# A minibinder interface, side chain by side chain

The target was the tRNA-binding domain of the phenylalanine--tRNA ligase beta subunit from Deinococcus radiodurans: PAPVGGVLLVAVKAAEPMEGTQLTKLTLDTGENGEKTIASGAPNAVGLPAGTMVALVTPGTTLGGITYGVRPMQGVESWGMAASAKELGIGESNAGILTFPAGTAAPGTPLR

The starting design was a 72-residue minibinder: MAENFSPEEMAKIAKAGMEDPDGLSPSARRAYNRVINGGYSAKSPDPSLRTLYQVVMYSVVNEYLENLKKRQ

This is the structural model for those sequences.
Amino acid sequence: PAPVGGVLLVAVKAAEPMEGTQLTKLTLDTGENGEKTIASGAPNAVGLPAGTMVALVTPGTTLGGITYGVRPMQGVESWGMAASAKELGIGESNAGILTFPAGTAAPGTPLR
Amino acid sequence: MAENFSPEEMAKIAKAGMEDPDGLSPSARRAYNRVINGGYSAKSPDPSLRTLYQVVMYSVVNEYLENLKKRQ
């Protein structure tokens, strides 16, 4: 199973299309880390309602042999990545990012 | 999908997926077994363990329901 250390459950504050790309800018409440933004190419990131929670792989986290960081993505400094079930190693789906109802956990709750 | 079900309903659906030989991928089965056999629960005093349990159950239930849809 994939390590879950450094992965946080975070709340979407806004989901905005990034003009001229297939990416969505997600503004996230990460708890103690404050407000952060990421860019996601997942089709189900489009139009995510405020309050919806996602699993954020934070900068410096190694998952599946990949160390995630802060990366420029078409004019957005992406603070890590919102993960799919496949990326977390908890299923086969890579069709989109994992989403959870508002209130599933306090924003910034670690997964392990 | 999984968000439309109570925690009790999700547990039943996840168990049905485990009992269906084609219901869940190997990685979903391992994740289910990790949280069930590892003593994780929605009632754990550790918020990270509660959250991990919930995340795994949502993912397993959604995978199973998607797989059932594909059989139509």
């Amino acid at each position: 199973p994939a390590p879950v250390g450094g992965v946080l459950l975070v709340a979407v504050k806004a989901a905005e299309p990034m003009e001229g790309t297939q990416l969505t800018k997600l503004t996230l409440d990460t708890g103690e880390n404050g407000e952060k933004t990421i860019a996601s190419g997942a089709p189900n990131a489009v139009g995510l309602p405020a309050g919806t929670m996602v699993a954020l792989v934070t900068p410096g986290t190694t998952l599946g042999g990949i160390t995630y960081g802060v990366r420029p993505m078409q004019g957005v400094e992406s603070w890590g990545m919102a993960a799919s079930a496949k990326e977390l190693g908890i299923g086969e789906s890579n069709a989109g990012i994992l989403t959870f109802p508002a209130g599933t956990a306090a924003p910034g709750t670690p997964l392990r | 999908m999984a968000e439309n079900f109570s925690p009790e309903e999700m547990a039943k659906i996840a168990k049905a997926g485990m009992e269906d030989p084609d219901g869940l991928s190997p990685s979903a089965r391992r994740a289910y077994n990790r949280v069930i056999n590892g003593g994780y629960s929605a009632k754990s005093p550790d918020p990270s363990l509660r959250t991990l349990y919930q995340v795994v159950m949502y993912s397993v239930v959604n995978e199973y329901l998607e797989n059932l849809k594909k059989r139509q």

The site on the target was built mostly from loops. One stretch ran through Gly89, Ile90, Gly91 and Glu92, with Ala85 on a nearby helix. Leu98, Phe100, Pro101, Thr104, Ala105, Leu111 and Arg112 also lay in loops, while strands supplied Leu9, Thr109 and Pro110.

Every structure and every effect on binding described here was computed, not measured in a laboratory. Each design made one substitution in the best sequence so far, called the reference, and was compared with it.

## Along binder helices 2 and 3

The starting design served as the first reference. It could not be placed reliably on the target, so none of its residues had contacts that could be trusted, Ser27 in helix 2 among them. Consider Ser27 to Tyr, which tended to worsen predicted binding. The variant's placement was also uncertain, leaving no structural explanation for why the large aromatic ring fared worse than the small serine.

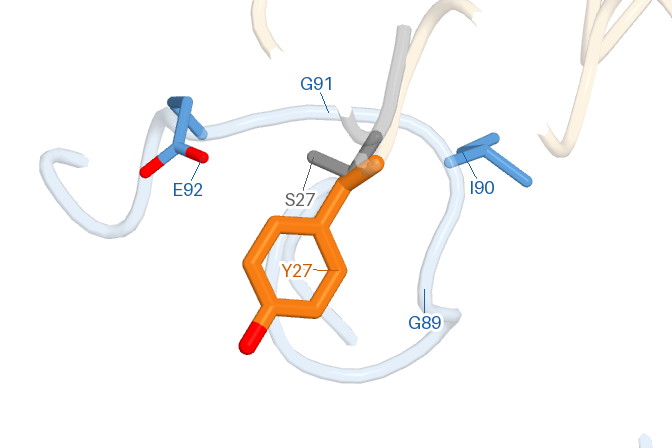
Binder Ser27 to Tyr, with the old side chain in gray, the new one in orange, and target Gly89, Ile90, Gly91 and Glu92 in blue. Each close-up shows one of several predicted models, with close polar atoms joined by dashes; the text goes by what most predictions agree on, which may be fewer bonds.

At the same position, Ser27 to His introduced a smaller ring that can donate or accept hydrogen bonds. The substitution was predicted to be unfavorable for binding, and again no dependable complex emerged. Both rings ranked below serine, which may reflect a preference for a small residue here.

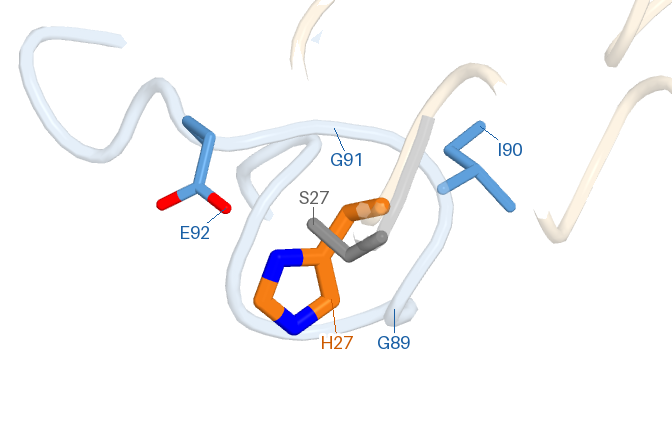
Binder Ser27 to His, shown with target Gly89, Ile90, Gly91 and Glu92.

In binder helix 3, Ser48 to Asn exchanged a short hydroxyl side chain for a longer amide. There was reason to expect weaker binding from this design. Both residues are polar, and with neither sequence settling convincingly on the target, the difference could not be traced to a contact.

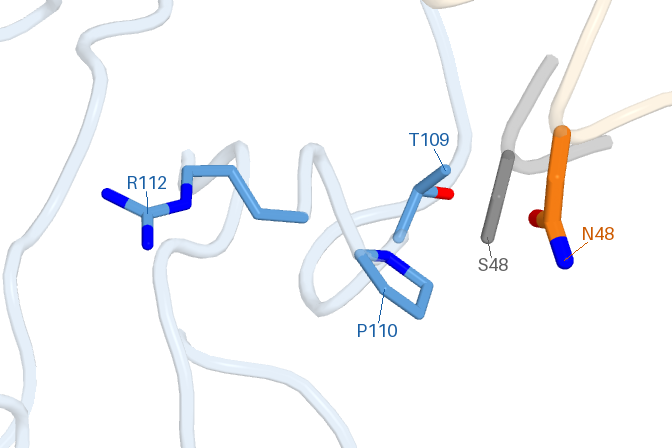
Binder Ser48 to Asn, shown with target Thr109, Pro110 and Arg112.

Farther along that helix, Tyr58 to Met replaced a flat aromatic ring with a flexible nonpolar chain. Under this substitution, computed affinity went down. Methionine offers a less rigid packing surface, but the binder's position was too doubtful to tell whether that mattered.

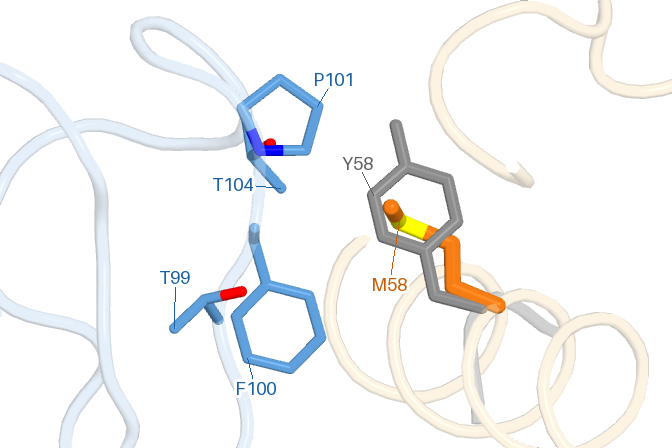
Binder Tyr58 to Met, shown with target Thr99, Phe100, Pro101 and Thr104.

Glu63 to Gly removed a negatively charged side chain from helix 3. With this substitution made, the binder was expected to bind worse. No reliable contacts were available before or after, although glycine's tendency to destabilize helices offered one possible reason.

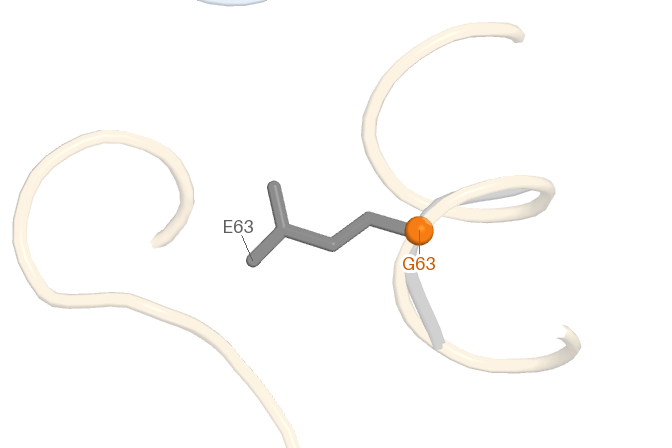
Binder Glu63 to Gly, with the old binder laid onto the new pose and no target residue near enough to draw.

Back in helix 2, Ala28 to Gln put a longer, polar side chain in place of a methyl group. Set against the reference, this variant was a weaker binder in the prediction. Its arrangement on the target remained unresolved, and so did the cause.

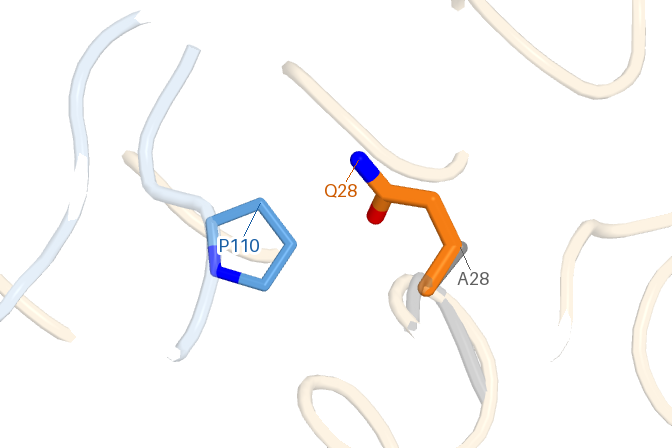
Binder Ala28 to Gln, shown with target Pro110 and with the old binder laid onto the new pose.

Binder Arg34 gave helix 2 a long, positively charged side chain. Consider its replacement in Arg34 to Leu, which tended to weaken modelled binding. The added hydrophobic surface did not give the binder a definite place on the target, and contacts could not explain the loss. The starting design remained the reference.

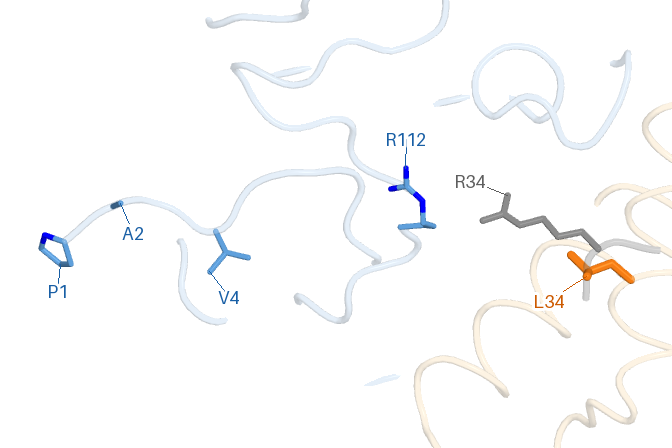
Binder Arg34 to Leu, shown with target Pro1, Ala2, Val4 and Arg112.

## The target surface from Thr104 to Arg112

Binder Thr51, in helix 3, likewise had no assignable partners. Thr51 to Ala trimmed its branched, hydroxyl-bearing side chain to a methyl group. The substitution was predicted to be highly favorable for binding, and this design became the reference.

The binder now took up a well-defined position, with Ala51 just grazing target Leu9, Ala105, Thr109, Pro110 and Leu111. Such light contact suggested that alanine helped mainly by being small, letting the helix lie close against a largely nonpolar surface. Alanine also favors helices more than threonine does, which may have contributed.

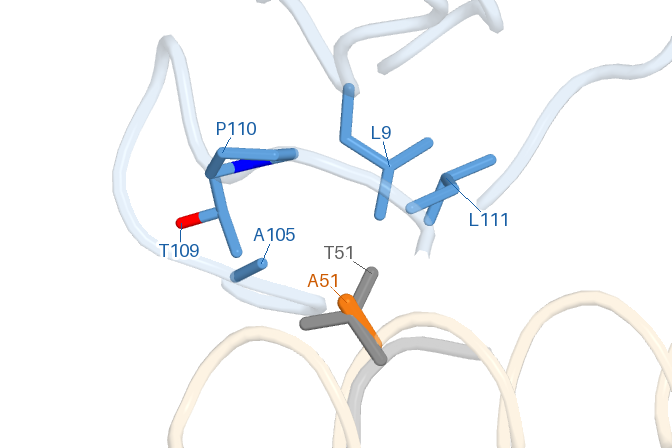
Binder Thr51 to Ala, shown with target Leu9, Ala105, Thr109, Pro110 and Leu111.

About one helical turn away, binder Gln54 rested against target Thr104. There was reason to expect that Gln54 to Leu made binding stronger, and it joined Ala51 in the reference. Leu54 rested against the same threonine. With the partner unchanged, the likely gain lay in the chemistry: leucine can cover the nonpolar part of threonine without taking a polar amide away from water.

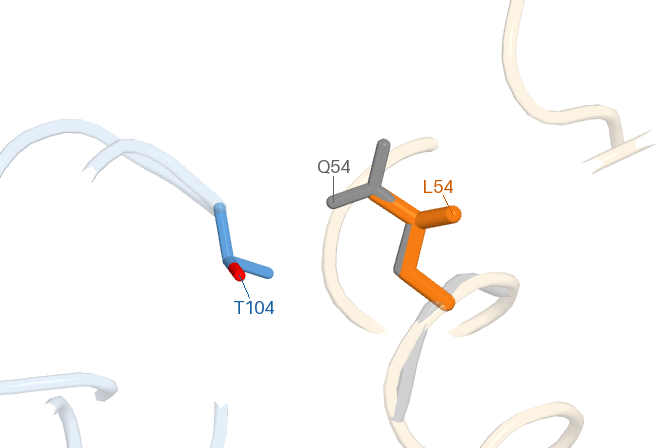
Binder Gln54 to Leu, shown with target Thr104.

Ser48 to Lys revisited a binder position whose contacts could now be read. The serine formed a hydrogen bond to the backbone of target Pro110 and leaned on target Arg112. Under this substitution, predicted affinity fell, so serine stayed.

Lys48 still touched Pro110, but the hydrogen bond and the Arg112 contact were gone. A short hydroxyl probably suited the distance to that backbone better than a long chain did. The earlier loss with asparagine was consistent with this reading, though it came without a trustworthy structure.

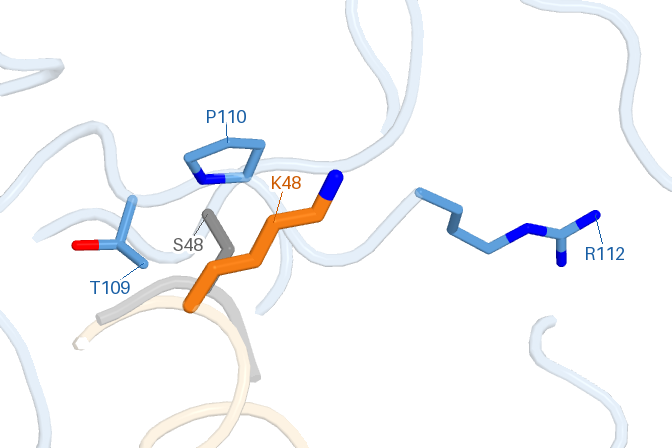
Binder Ser48 to Lys, shown with target Thr109, Pro110 and Arg112.

Tyr40 to Phe removed the hydroxyl from a binder loop residue that only brushed target Arg112. With this change made, the binder was predicted to bind about equally well, and the reference kept tyrosine. Phe40 had no consistent contact with the target, while binder Arg34 gained a hydrogen bond to the Arg112 backbone. These shifts may have offset each other, or both may have been too peripheral to matter.

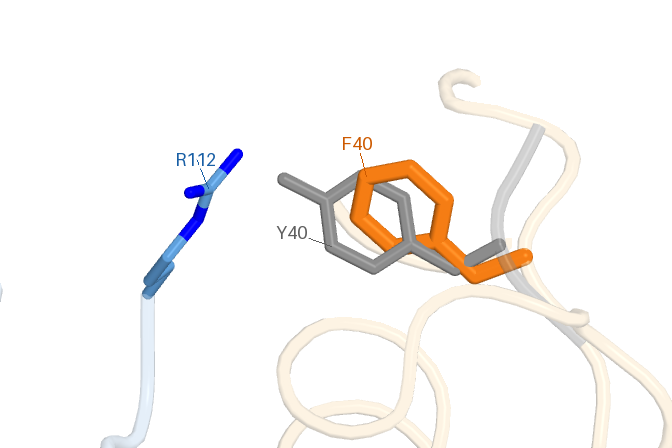
Binder Tyr40 to Phe, shown with target Arg112.

Ala51 to Arg placed a long, charged side chain where the binder's methyl group had lightly met target Leu9, Ala105, Thr109, Pro110 and Leu111. Compared with the reference, this variant was predicted to be a far weaker binder. It could no longer be positioned with confidence. Arginine probably had neither the room nor the polar surroundings it needed at this point of close approach.

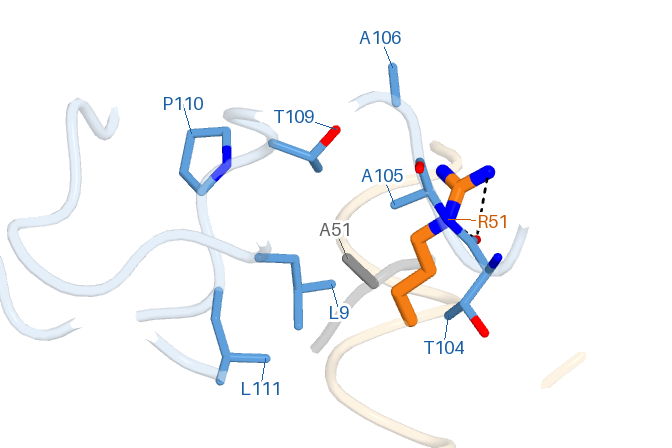
Binder Ala51 to Arg, shown with target residues including Leu9, Ala105, Thr109, Pro110 and Leu111.

Asparagine offered a shorter, uncharged alternative for the same alanine, among the same target neighbors. Consider Ala51 to Asn, then, which also worsened predicted binding by a wide margin. The defined binding arrangement disappeared again, so charge alone was an unlikely explanation. Threonine, arginine and asparagine are all both larger and more polar than alanine, and these designs could not separate the two effects.

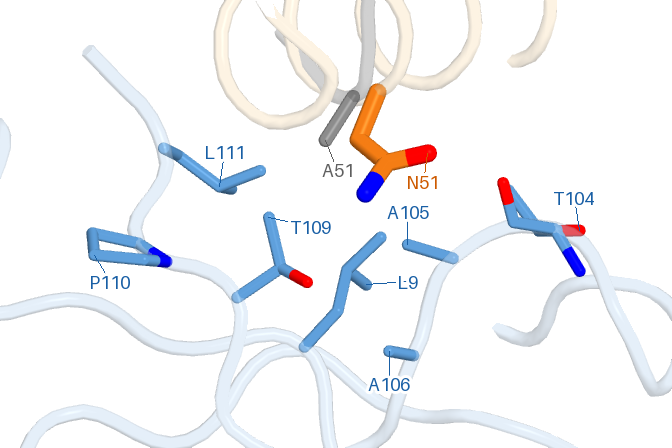
Binder Ala51 to Asn, with the variant laid onto the earlier design's pose beside target residues including Leu9, Ala105, Pro110 and Leu111.

## Around target Ile90

In binder helix 2, Ala28 made only glancing contact with target Ile90 and Gly91. Ala28 to Trp, which installed the largest aromatic side chain, was computed to be strongly unfavorable for binding.

Trp28 pressed against target Ala85, Ile90 and Gly91, and binder Ser27 gained a hydrogen bond to the backbone of target Glu92. However, binder Ala31 and Ser59 both lost their packing against Ile90, and binder Leu52 lost its contact with target Arg112. The ring seemed to act as a wedge, gaining local contact while disturbing the fit of both helices.

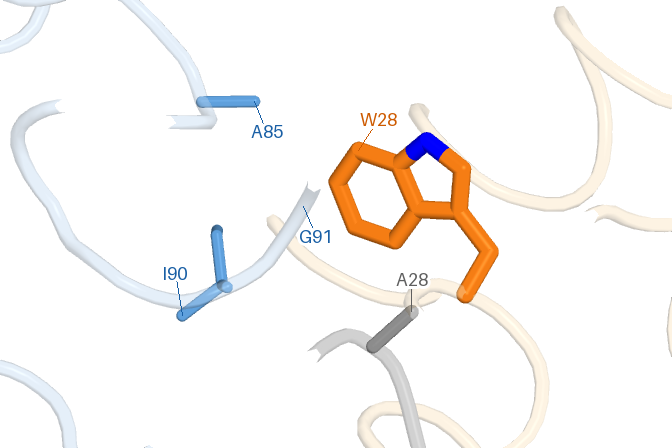
Binder Ala28 to Trp, shown with target Ala85, Ile90 and Gly91.

Binder Ser59 met target Ile90 from helix 3. For Ser59 to Tyr, there was reason to expect weaker binding than the reference offered. The tyrosine reached target Ala85, Ile90, Gly91 and Leu98, but binder Ser27 lost its hydrogen bond to the Gly91 backbone. Making room for the ring plausibly shifted the binder against this loop, at a cost that the extra packing did not repay.

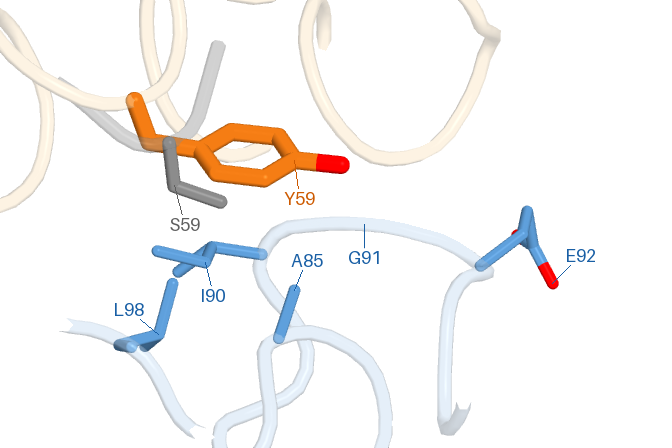
Binder Ser59 to Tyr, shown with target Ala85, Ile90, Gly91, Glu92 and Leu98.

## Helix 3 between target Arg112 and Glu92

Leu49 to Arg changed a binder residue that just skimmed target Arg112. Under this substitution, modelled affinity went up, and Arg49 was carried forward with Ala51 and Leu54.

The new arginine also only skimmed Arg112, so the contacts did not explain the gain, particularly as both side chains are positive. One possibility was that a charged residue suited the water-exposed edge of the interface better than leucine did.

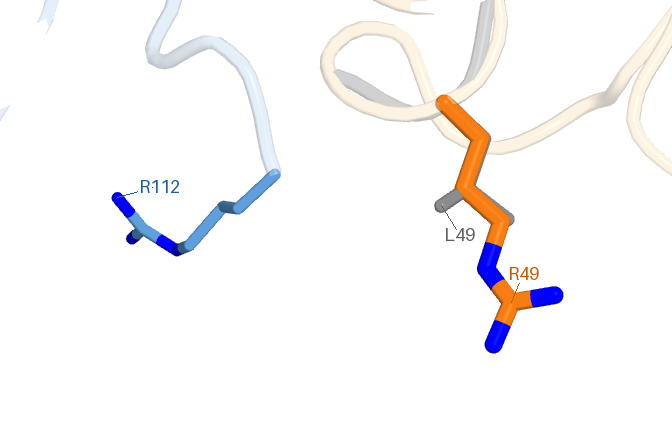
Binder Leu49 to Arg, shown with target Arg112.

Toward the other end of helix 3, binder Asn67 had no lasting contact with the target. If Asn67 to Thr was made, the binder was expected to bind about as well as before, and the reference stood. Thr67 found no steady partner either. Binder Glu63 lost its hydrogen bond to the backbone of target Glu92, suggesting that this bond contributed little by itself.

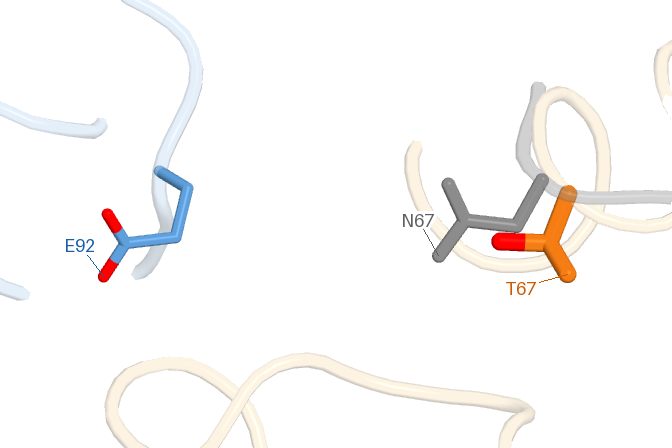
Binder Asn67 to Thr, shown with target Glu92.

Val56 to Ile added a carbon to a binder side chain that scarcely reached target Ile90. Set against the reference, the variant was a roughly equivalent binder by prediction, and valine was retained. Ile56 did make fuller contact with Ile90. The position apparently had room for a slightly larger hydrophobic residue, with little to gain from filling it.

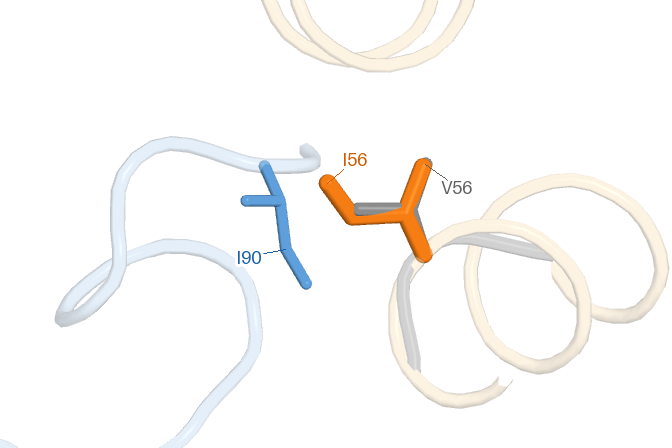
Binder Val56 to Ile, shown with target Ile90.

Binder Ser59 still sat against target Ile90 in the reference. Consider Ser59 to Trp, which tended to reduce predicted binding. Trp59 spread over target Ala85, Ile90, Gly91, Ser93 and Leu98 and formed a hydrogen bond to the Ile90 backbone. Binder Ser27 picked up contact with target Glu92 but lost its hydrogen bond to Gly91, and binder Glu63 lost its bond to the Glu92 backbone.

Tyrosine and tryptophan thus both broadened the contacts at position 59, and both broke the bond from Ser27 to Gly91. That shared loss suggested that a small residue here let helix 2 sit more comfortably against the loop.

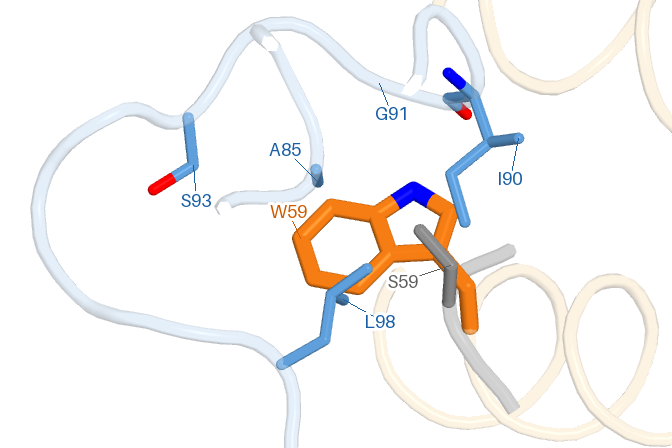
Binder Ser59 to Trp, shown with target Ala85, Ile90, Gly91, Ser93 and Leu98.

## The interface as a whole

The best design of the series combined Leu49 to Arg, Thr51 to Ala and Gln54 to Leu. Its predicted binding was far better than that of the start, and its interface was modelled with confidence.

Its sequence was: MAENFSPEEMAKIAKAGMEDPDGLSPSARRAYNRVINGGYSAKSPDPSRRALYLVVMYSVVNEYLENLKKRQ

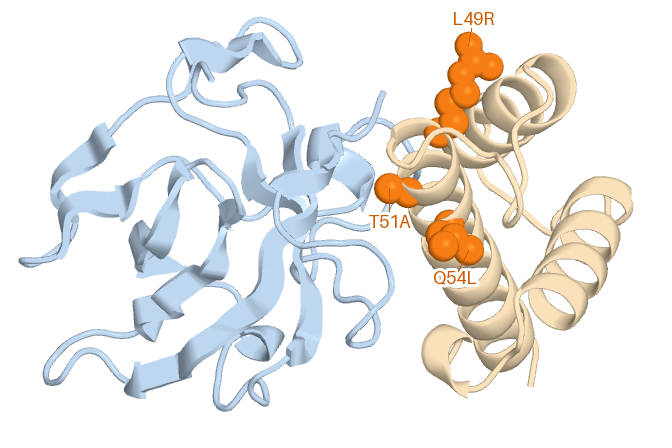
The whole final complex, with the target in pale blue, the binder in pale orange, and the side chains that differ from the start as orange spheres.

The predictions favored a binder that laid helix 3 closely along the target's nonpolar surface. Alanine at binder position 51 made the largest difference, and leucine at 54 improved on glutamine against target Thr104. Around them, binder Leu52 met target Leu111 and Arg112, binder Val55 met target Leu9, Phe100 and Leu111, and binder Tyr58 covered target Phe100 and Pro101, with binder Glu3 also touching that proline. These contacts argued for hydrophobic side chains at 52 and 55, though neither was varied, and for keeping the ring at 58. At the edge, arginine was preferred to leucine at 49 for reasons that remained unclear.

Small residues were favored on either side of this core. Binder Ser48 and Ser27 formed hydrogen bonds to the backbones of target Pro110 and Gly91, respectively, while binder Ala28, Ala31 and Ser59 fitted around target Ile90. Binder Ser25 and Glu63 reached target Glu92, although Glu63 brought a like charge close to it. Conservative substitutions at binder positions 40, 56 and 67 made little difference.

The predictions argued against larger, more polar residues at 51, longer side chains at 28 and 48, aromatic rings at 27 and 59, and, with less structural support, leucine at 34 and glycine at 63. Above all, they favored keeping side chains small where the helices came closest to the target, even when a larger residue would have touched more of it.